The target is a KTSC domain-containing protein from Negativicutes.

Target sequence: MELIKVTSSNVAAIGYENGIIEVHFHNGWAYQYPNCNQKIFNDFLNAPSKGQFVHQVLKGHNEVRIL

Starting binder, a nanobody, numbered sequentially along the chain: QVQLVESGGGPVEAGGSLRLSCAASGRTSSNLVMAWFRQAPGKEREFLSVLLWSIDLASIADSVKGRFTMSRDPAKITVYLQMNGLKPEDTAVYYCAARRYTFRPTNLVSPGGYDWGQGTQVTVSS

Predicted structure:
Amino acid sequence: MELIKVTSSNVAAIGYENGIIEVHFHNGWAYQYPNCNQKIFNDFLNAPSKGQFVHQVLKGHNEVRIL
Amino acid sequence: QVQLVESGGGPVEAGGSLRLSCAASGRTSSNLVMAWFRQAPGKEREFLSVLLWSIDLASIADSVKGRFTMSRDPAKITVYLQMNGLKPEDTAVYYCAARRYTFRPTNLVSPGGYDWGQGTQVTVSS
């Protein structure tokens, strides 16, 4: 998985591989969000607020905390 | 296999500071993960911090957040653990650990899957 640093108050880095979006937050926590696709990730990359996108779009994807 | 050598441990008074170093050698990859754990006598290894090498992103355990920080020297394959405000309860053997990052759900705070250094003793006196 390739992680990309982003400019966001809450989100430090994001990545996508094989239907899973991974998000690293500035507080040191990280989650994987399964049941995603490339279109959702492209929307995430372009979202004006990465934090709001996580809350509004990604939350509820049976996410797993990895950090 | 990655070989890991910790240094910088020793005795220190409560409230003091230490900086631990860990040099990695051998086969490394772009998805290198380096971490610090500690183990006090009679306890399990406790996760302290992790650094994702390729993007220089560190995560610190809540129990030591604000006191401990993790960093790297990009010119060497070396990570550091800066420990401030040390307390007697921080007395432990401190281990450097390394693994490859995989895309499957991976619990990076669990000891499984890491290669380990020999450890360095930190002893905090009151």
């Amino acid at each position: 998985m390739e992680l990309i640093k982003v400019t966001s108050s809450n989100v430090a880095a994001i990545g996508y591989e094989n239907g899973i979006i991974e998000v690293h937050f500035h507080n040191g926590w990280a989650y994987q969000y399964p049941n995603c696709n490339q279109k959702i990730f492209n929307d995430f990359l372009n979202a004006p607020s990465k934090g709001q996108f996580v809350h509004q779009v990604l939350k509820g994807h049976n996410e797993v905390r990895i950090l | 296999q990655v070989q890991l050598v910790e240094s910088g441990g020793g005795p220190v008074e409560a409230g003091g500071s230490l900086r631990l170093s860990c040099a990695a050698s051998g086969r490394t990859s772009s998805n290198l993960v380096m971490a610090w754990f500690r183990q006090a006598p009679g306890k399990e290894r406790e996760f302290l911090s992790v650094l994702l090498w390729s993007i220089d992103l560190a995560s610190i355990a809540d129990s030591v957040k604000g006191r401990f920080t993790m960093s790297r020297d990009p010119a060497k394959i070396t990570v550091y653990l800066q420990m401030n405000g040390l307390k007697p309860e921080d007395t432990a053997v401190y281990y450097c650990a390394a693994r490859r990052y995989t895309f499957r759900p991976t619990n990076l705070v669990s000891p499984g899957g890491y290669d380990w250094g020999q450890g360095t003793q930190v002893t905090v006196s009151s």

No binding has been measured here: the structures and the outcomes alike are computed predictions.

## Trial 1: Phe103, Thr106 and Asn107

With p.Phe103Leu/p.Thr106Tyr/p.Asn107His, the predicted association of this binder with the target seems to hold, so the starting design remains the running best. All three changes lie in CDR3. Phe103 packs against target Met1, Glu17 and Asn18; Leu103 keeps the first two, and its backbone picks up an H-bond to target Gln32. Tyr106 only grazes target Ile66, as Thr106 did, and His107 finds no lasting partner. Elsewhere, the backbone H-bonds from binder Ile55 to target Lys5 and between binder Leu108 and target Ile66 disappear. Gains and losses probably cancel.

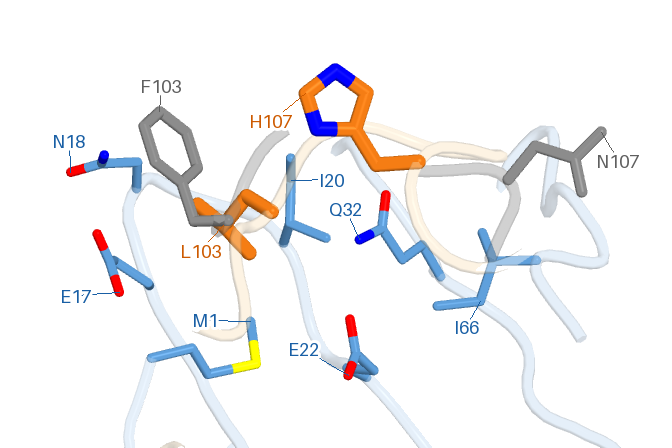
Close-up of p.Phe103Leu and p.Asn107His, with the old side chains in gray, the new ones in orange and target residues including Met1, Glu17, Gln32 and Ile66 in blue. Only one of the repeated predictions is pictured each time, with dashes for its possible hydrogen bonds; the text follows the consensus of the predictions, so the two can differ.

## Trial 2: Phe103 and Val109

Honestly, the p.Phe103His/p.Val109Gln mutant looks like a wash in the predictions, and the running best stays. His103 still packs on target Met1 and Glu17, and its side chain adds H-bonds to Glu17 and to the backbone of Met1, but contact with Asn18 goes. Gln109, also in CDR3, stays against target Leu67 as Val109 did. A plausible reading is that the new polar contacts only make up for the loss of phenylalanine's larger hydrophobic ring.

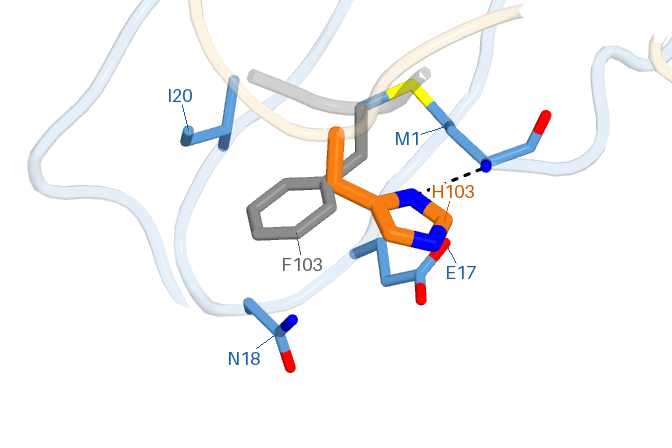
Close-up of p.Phe103His near target Met1, Glu17, Asn18 and Ile20.

## Trial 3: Ser59, Phe103 and Leu108

Comment attached to p.Ser59Asp/p.Phe103Tyr/p.Leu108Arg: predicted to hurt binding, so this candidate is set aside. In the running best, the CDR2 residue Ser59 packs on target Gly28 and its side chain H-bonds to that residue's backbone. Leu108, in CDR3, packs on target Leu67 and pairs backbone to backbone with Ile66. The model cannot place the variant reliably, so its new contacts are unknown. Asp59 and Arg108 both put charge where neutral side chains sat, which may be the trouble, but the three changes cannot be separated.

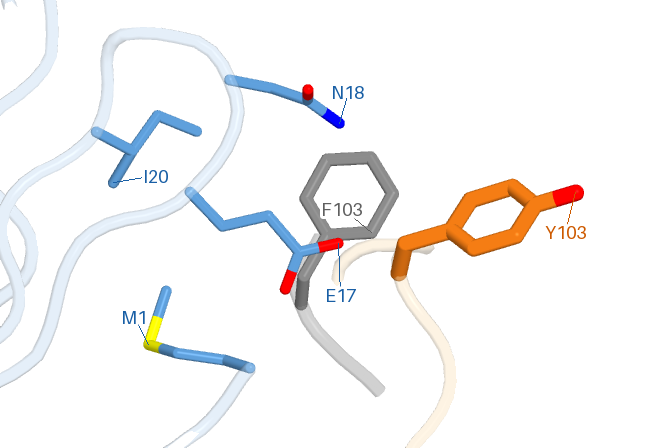
Close-up of p.Phe103Tyr, laid onto the earlier design's pose, with target Met1, Glu17, Asn18 and Ile20.

## Trial 4: Ser59, Arg104 and Pro105

Tagged p.Ser59Asp/p.Arg104Ser/p.Pro105Asn; the binder is now predicted to bind the target far less readily, and the running best is unchanged. Arg104 and Pro105, in CDR3, each touch target Gln32 only lightly, whereas Ser59 holds Gly28 by packing and an H-bond. No trustworthy placement emerges for the variant. The negative charge of Asp59 at a neutral polar contact is a reasonable suspect, though its two companions could contribute.

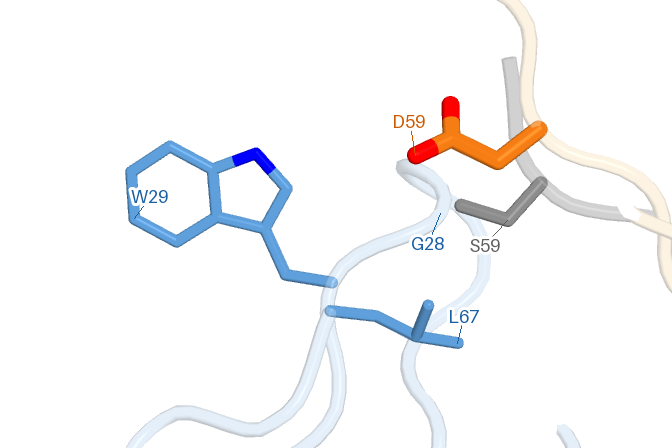
Close-up of p.Ser59Asp with target Gly28, Trp29 and Leu67.

## Trial 5: Pro105

What p.Pro105Leu does, basically, is leave predicted binding as it was; the running best stands. Pro105 merely brushes target Gln32, while the backbone of Leu105 forms an H-bond to it. Binder Phe103 also comes to pack on target Glu22. These look like gains, yet the ranking does not move, and the contacts do not say why.

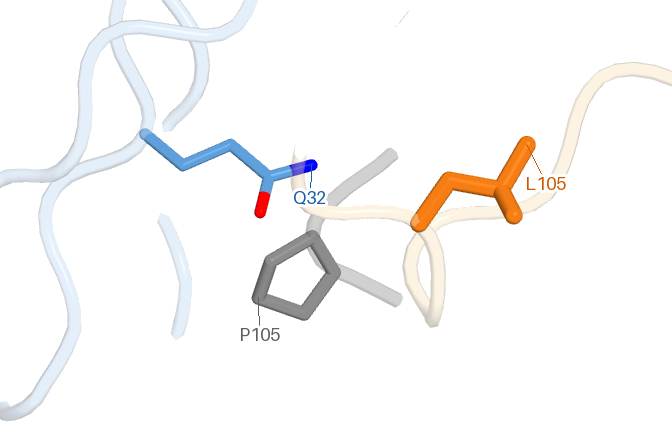
Close-up of p.Pro105Leu beside target Gln32.

## Trial 6: Asp56 and Leu57

With p.Asp56Gln/p.Leu57Tyr, the association of this binder with the target is predicted to deteriorate, and the change is not kept. Both residues are in CDR2. Asp56 has only a marginal contact with target Lys5, while Leu57 packs on Ala12 and His24. The modelled pose of the variant is too uncertain to read. Tyrosine is bulkier than leucine and may not fit the same space, but the pair was tested together.

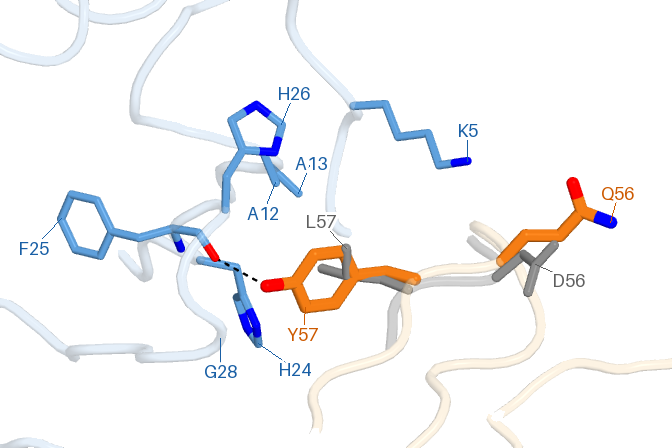
Close-up of p.Leu57Tyr and p.Asp56Gln with target residues including Lys5, Ala12, His24 and Gly28.

## Trial 7: Val50 and Tyr101

Honestly, the p.Val50Thr/p.Tyr101Phe mutant looks like a step backward by prediction, and the running best holds its place. Val50, in CDR2, packs on target Leu67. Tyr101, in CDR3, packs on target Glu22 and H-bonds to it, something a phenylalanine side chain cannot do. The variant's interface is not modelled with confidence. Threonine is more polar than valine against a hydrophobic leucine, which may contribute, but neither change is isolated.

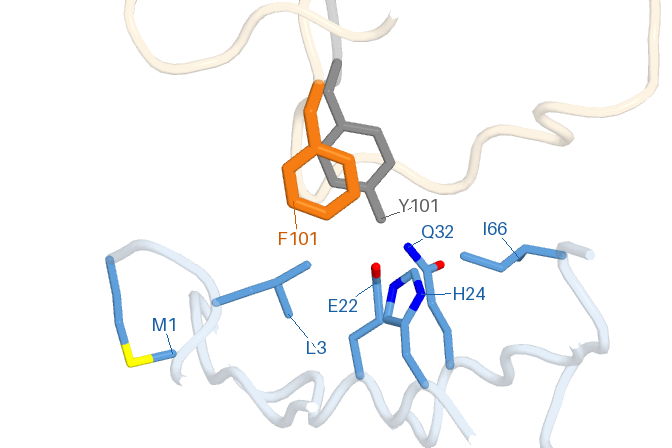
Close-up of p.Tyr101Phe with target residues including Met1, Leu3, Glu22 and His24.

## Trial 8: Tyr101, Arg104 and Pro105

Comment attached to p.Tyr101Ser/p.Arg104Leu/p.Pro105Ile: predicted not to matter for binding, so nothing is carried forward. Ser101 gives up the Glu22 contacts and instead pairs backbone to backbone with target Met1. Leu104 settles on nothing, while Ile105 packs on target Ile20 and Gln32. Binder Phe103 loses Met1. The hydrophobic contact made by Ile105 may offset what Tyr101 gave up.

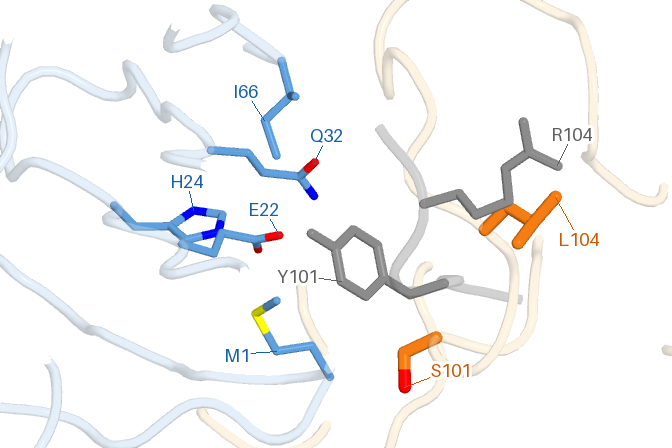
Close-up of p.Tyr101Ser and p.Arg104Leu with target residues including Met1, Glu22 and Gln32.

## Trial 9: Arg104 and Val109

Tagged p.Arg104Leu/p.Val109Asn; the binder is now predicted to bind the target as before, and the running best remains the starting design. Leu104 has no stable partner, replacing an arginine that hardly met Gln32. Asn109 only skims target Ile66 and Leu67, where Val109 packed on Leu67, and binder Leu57 lets go of Ala12. Since the ranking holds, the packing by Val109 was probably a minor contribution.

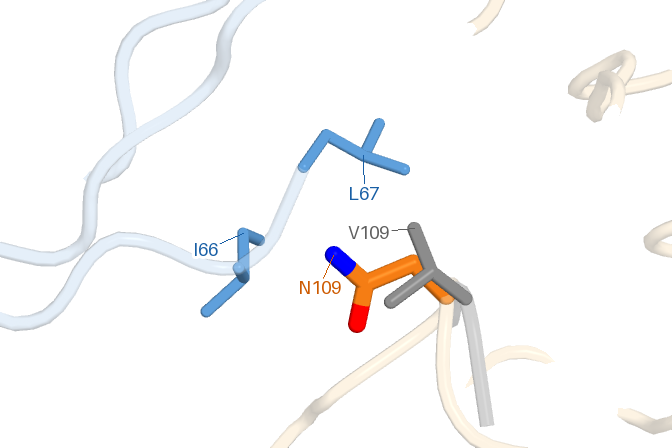
Close-up of p.Val109Asn with target Ile66 and Leu67.

## Trial 10: Tyr101

What p.Tyr101His does, basically, is boost predicted binding, and by a large margin; this candidate becomes the running best. His101 keeps both the packing on target Glu22 and the H-bond to it. Around it, binder Phe103 spreads onto target Gly15, Tyr16 and Glu22. This is a single change, so the gain belongs to it. Histidine can carry a positive charge, which would suit the acidic Glu22, though that remains an inference.

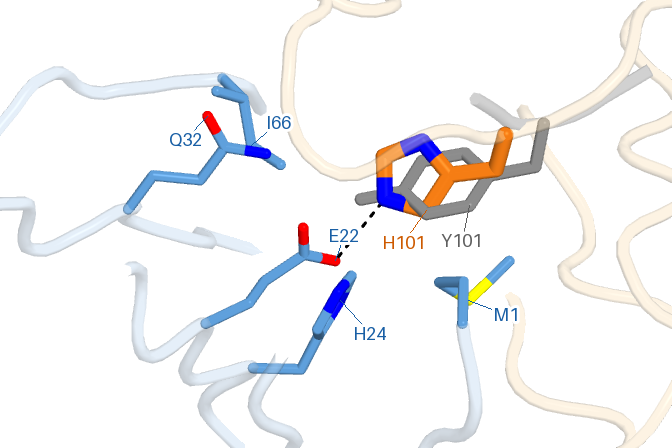
Close-up of p.Tyr101His with target residues including Met1, Glu22, His24 and Gln32.

## Trial 11: Leu52, Phe103 and Leu108

With p.Leu52Phe/p.Phe103Tyr/p.Leu108Lys, the association of this binder with the target is predicted to deteriorate sharply, and the running best still carries only His101. There, Leu52 in CDR2 packs on target His24, Phe103 lies across a broad surface from Met1 to Glu22, and Leu108 packs on Leu67 and pairs with Ile66. The variant has no dependable pose. Lysine places a charge against hydrophobic Leu67, which may be costly, but this trial alone cannot assign the blame.

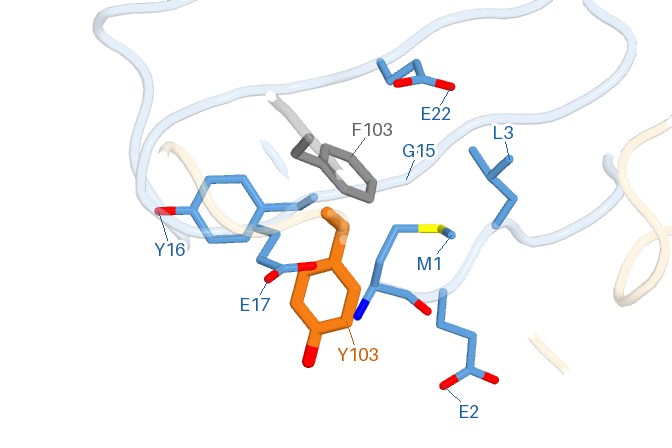
Close-up of p.Phe103Tyr, laid onto the earlier design's pose, with target residues including Met1, Leu3, Tyr16, Glu17 and Glu22.

## Trial 12: Leu52 and Phe103

Honestly, the p.Leu52Phe/p.Phe103Tyr mutant looks like an improvement in the predictions, and it becomes the running best. Phe52 keeps target His24 and adds Leu3 and Leu67, plausibly because its aromatic ring is larger than leucine's side chain. Tyr103 trades wide packing for a tighter set: Glu17, Asn18 with an H-bond, and a backbone H-bond to Gln32. The two changes share the credit. Set beside the previous trial, the result does isolate Lys108 as harmful in that setting.

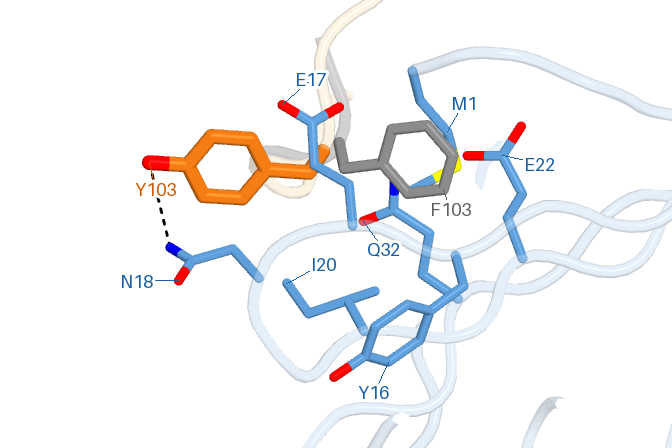
Close-up of p.Phe103Tyr with target residues including Met1, Glu17, Asn18, Glu22 and Gln32.

## Trial 13: Phe52, Leu57 and His101

Comment attached to p.Phe52Leu/p.Leu57Ile/p.His101Tyr: predicted to hurt binding badly, so the running best keeps Phe52, Leu57 and His101. Two of these changes restore starting residues. At stake are the packing of Phe52 on target Leu3, His24 and Leu67, that of Leu57 on His24, and the contacts of His101 with Met1 and Glu22. The variant's pose cannot be trusted. Losing histidine's possible charge beside Glu22 would fit the drop, but the shares are not separable.

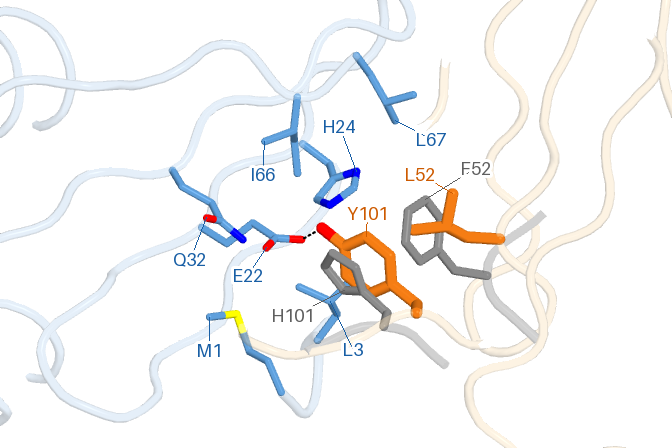
Close-up of p.His101Tyr and p.Phe52Leu with target residues including Met1, Leu3, Glu22, His24 and Leu67.

## Trial 14: Ser59 and Leu108

Tagged p.Ser59Val/p.Leu108Lys; the binder is now predicted to bind the target far less readily, and the running best is retained. Ser59 H-bonds through its side chain to the backbone of target Gly28, and valine's hydrocarbon side chain cannot replace that. Lys108 again takes the place of the leucine on Leu67. The model gives no clear view of the result, and either change could be responsible.

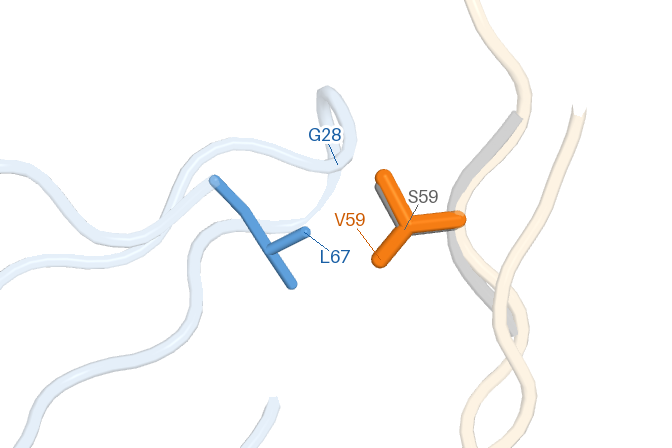
Close-up of p.Ser59Val, laid onto the earlier design's pose, with target Gly28 and Leu67.

## Trial 15: Phe52, Arg104 and Pro105

What p.Phe52Ser/p.Arg104Tyr/p.Pro105Leu does, basically, is reduce predicted binding by a wide margin, leaving the running best in place. Ser52 retains only a faint touch on target Leu3, where Phe52 also covered His24 and Leu67. Tyr104 has no steady contact, and the backbone of Leu105 H-bonds to Gln32. The small, polar serine probably leaves the hydrophobic contact unfilled, although Tyr104 could add to the loss.

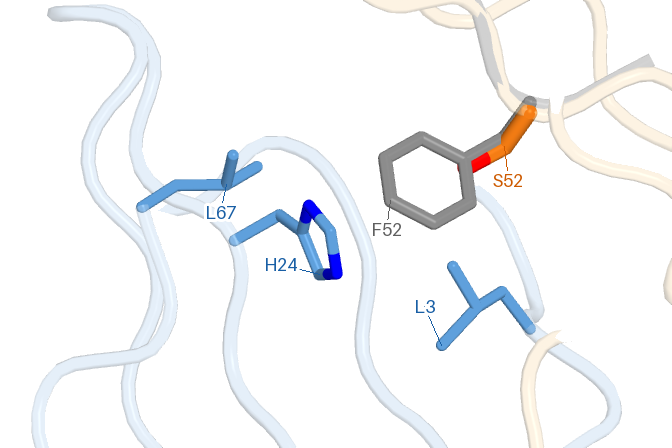
Close-up of p.Phe52Ser with target Leu3, His24 and Leu67.

## Trial 16: Asn107, Leu108 and Val109

With p.Asn107Ile/p.Leu108Lys/p.Val109Glu, the association of this binder with the target is predicted to improve, and this candidate becomes the running best. Ile107 now packs on target Leu67, where Asn107 only brushed Ile66. Lys108 still packs on Leu67 but loses its backbone pairing with Ile66, and Glu109 makes no steady contact. Binder His101 adds packing on Met1 and Leu3. The hydrophobic side chain of Ile107 may compensate for the charge at 108, but the gain belongs to the trio.

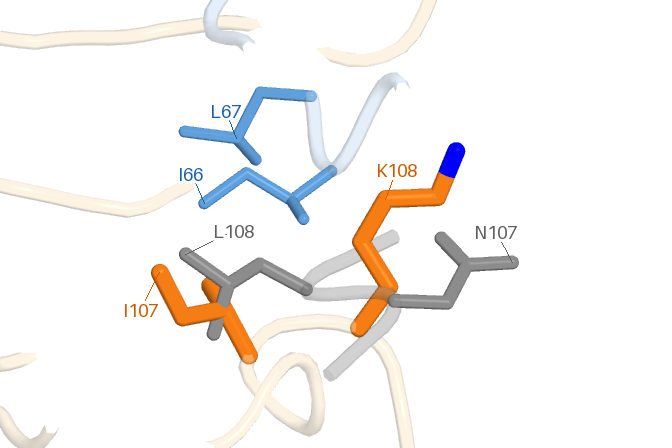
Close-up of p.Leu108Lys and p.Asn107Ile with target Ile66 and Leu67.

## Trial 17: Asn31 and Leu57

Honestly, the p.Asn31Ala/p.Leu57Tyr mutant looks like a large step backward in the predictions, and the running best is untouched. Asn31, in CDR1, barely reaches target Met1, while Leu57 packs on Ala12 and His24. No reliable pose is available for the variant. As when Tyr57 was tried earlier, its extra bulk is a likely problem, again without a test of that change alone.

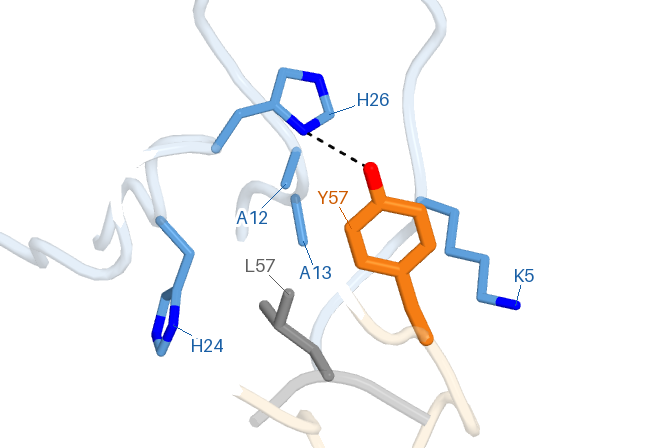
Close-up of p.Leu57Tyr with target residues including Lys5, Ala12, Ala13 and His24.

## Trial 18: Phe52 and Ser59

Comment attached to p.Phe52Met/p.Ser59Asp: predicted to hurt binding severely, so neither change is adopted. Phe52 packs on target Leu3, His24 and Leu67; methionine is hydrophobic too, but not aromatic. Ser59 packs on Gly28 and Leu67 and H-bonds to the Gly28 backbone. The variant's contacts cannot be read with confidence. The negative charge of Asp59 is a plausible cause, with Met52 a possible partner in the loss.

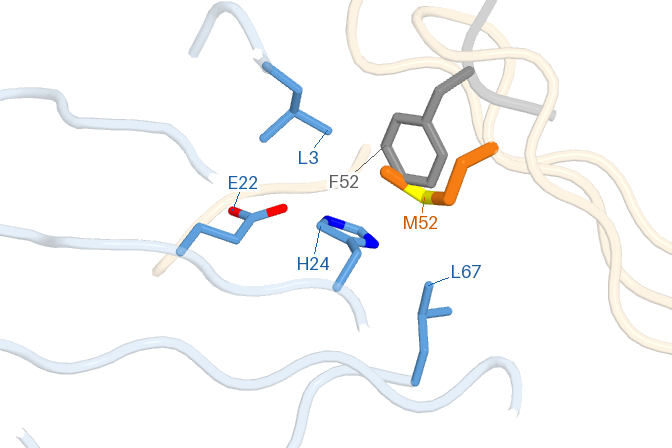
Close-up of p.Phe52Met with target residues Leu3, Glu22, His24 and Leu67.

## The final design

The overall best is the candidate from trial 16, predicted to bind far better than the starting design. It carries p.Leu52Phe/p.Tyr101His/p.Phe103Tyr/p.Asn107Ile/p.Leu108Lys/p.Val109Glu.

Final binder sequence: QVQLVESGGGPVEAGGSLRLSCAASGRTSSNLVMAWFRQAPGKEREFLSVLFWSIDLASIADSVKGRFTMSRDPAKITVYLQMNGLKPEDTAVYYCAARRHTYRPTIKESPGGYDWGQGTQVTVSS

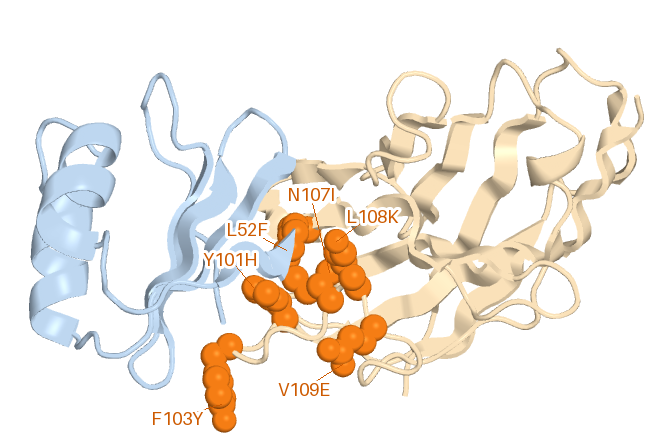
The whole final complex, with the target in pale blue, the binder in pale orange and the side chains that differ from the start as orange spheres.

## What this target wants from a binder

The predictions favor a hydrophobic CDR2 surface against target Leu3, His24 and Leu67. Position 52 appears to want a large aromatic side chain: Phe52 came in with a gain, and leucine, serine and methionine in its place all accompanied large losses, though never alone. Position 57 is best left as leucine, since both candidates with tyrosine and the one with isoleucine fell. Val50 also looks worth keeping, on thinner evidence.

Position 59 calls for a small, neutral side chain that can H-bond to the Gly28 backbone. Aspartate and valine are best avoided there, as every candidate carrying either one did worse, always alongside other changes.

In CDR3, histidine at 101, facing Glu22, has the clearest support, because it was tested alone. Position 103 is more forgiving: leucine and histidine held level, and tyrosine, which reaches Asn18 and Gln32, rose or fell with its companions. Positions 104 and 105 seem to offer little by themselves.

At 107, a hydrophobic side chain that reaches Leu67 is favored. Position 108 depends on its surroundings: lysine was harmful when added to Phe52 and Tyr103, yet it is part of the best design beside Ile107 and Glu109. Those three are best treated as a set. Position 109 itself tolerates polar side chains, with little sign that it needs to touch the target.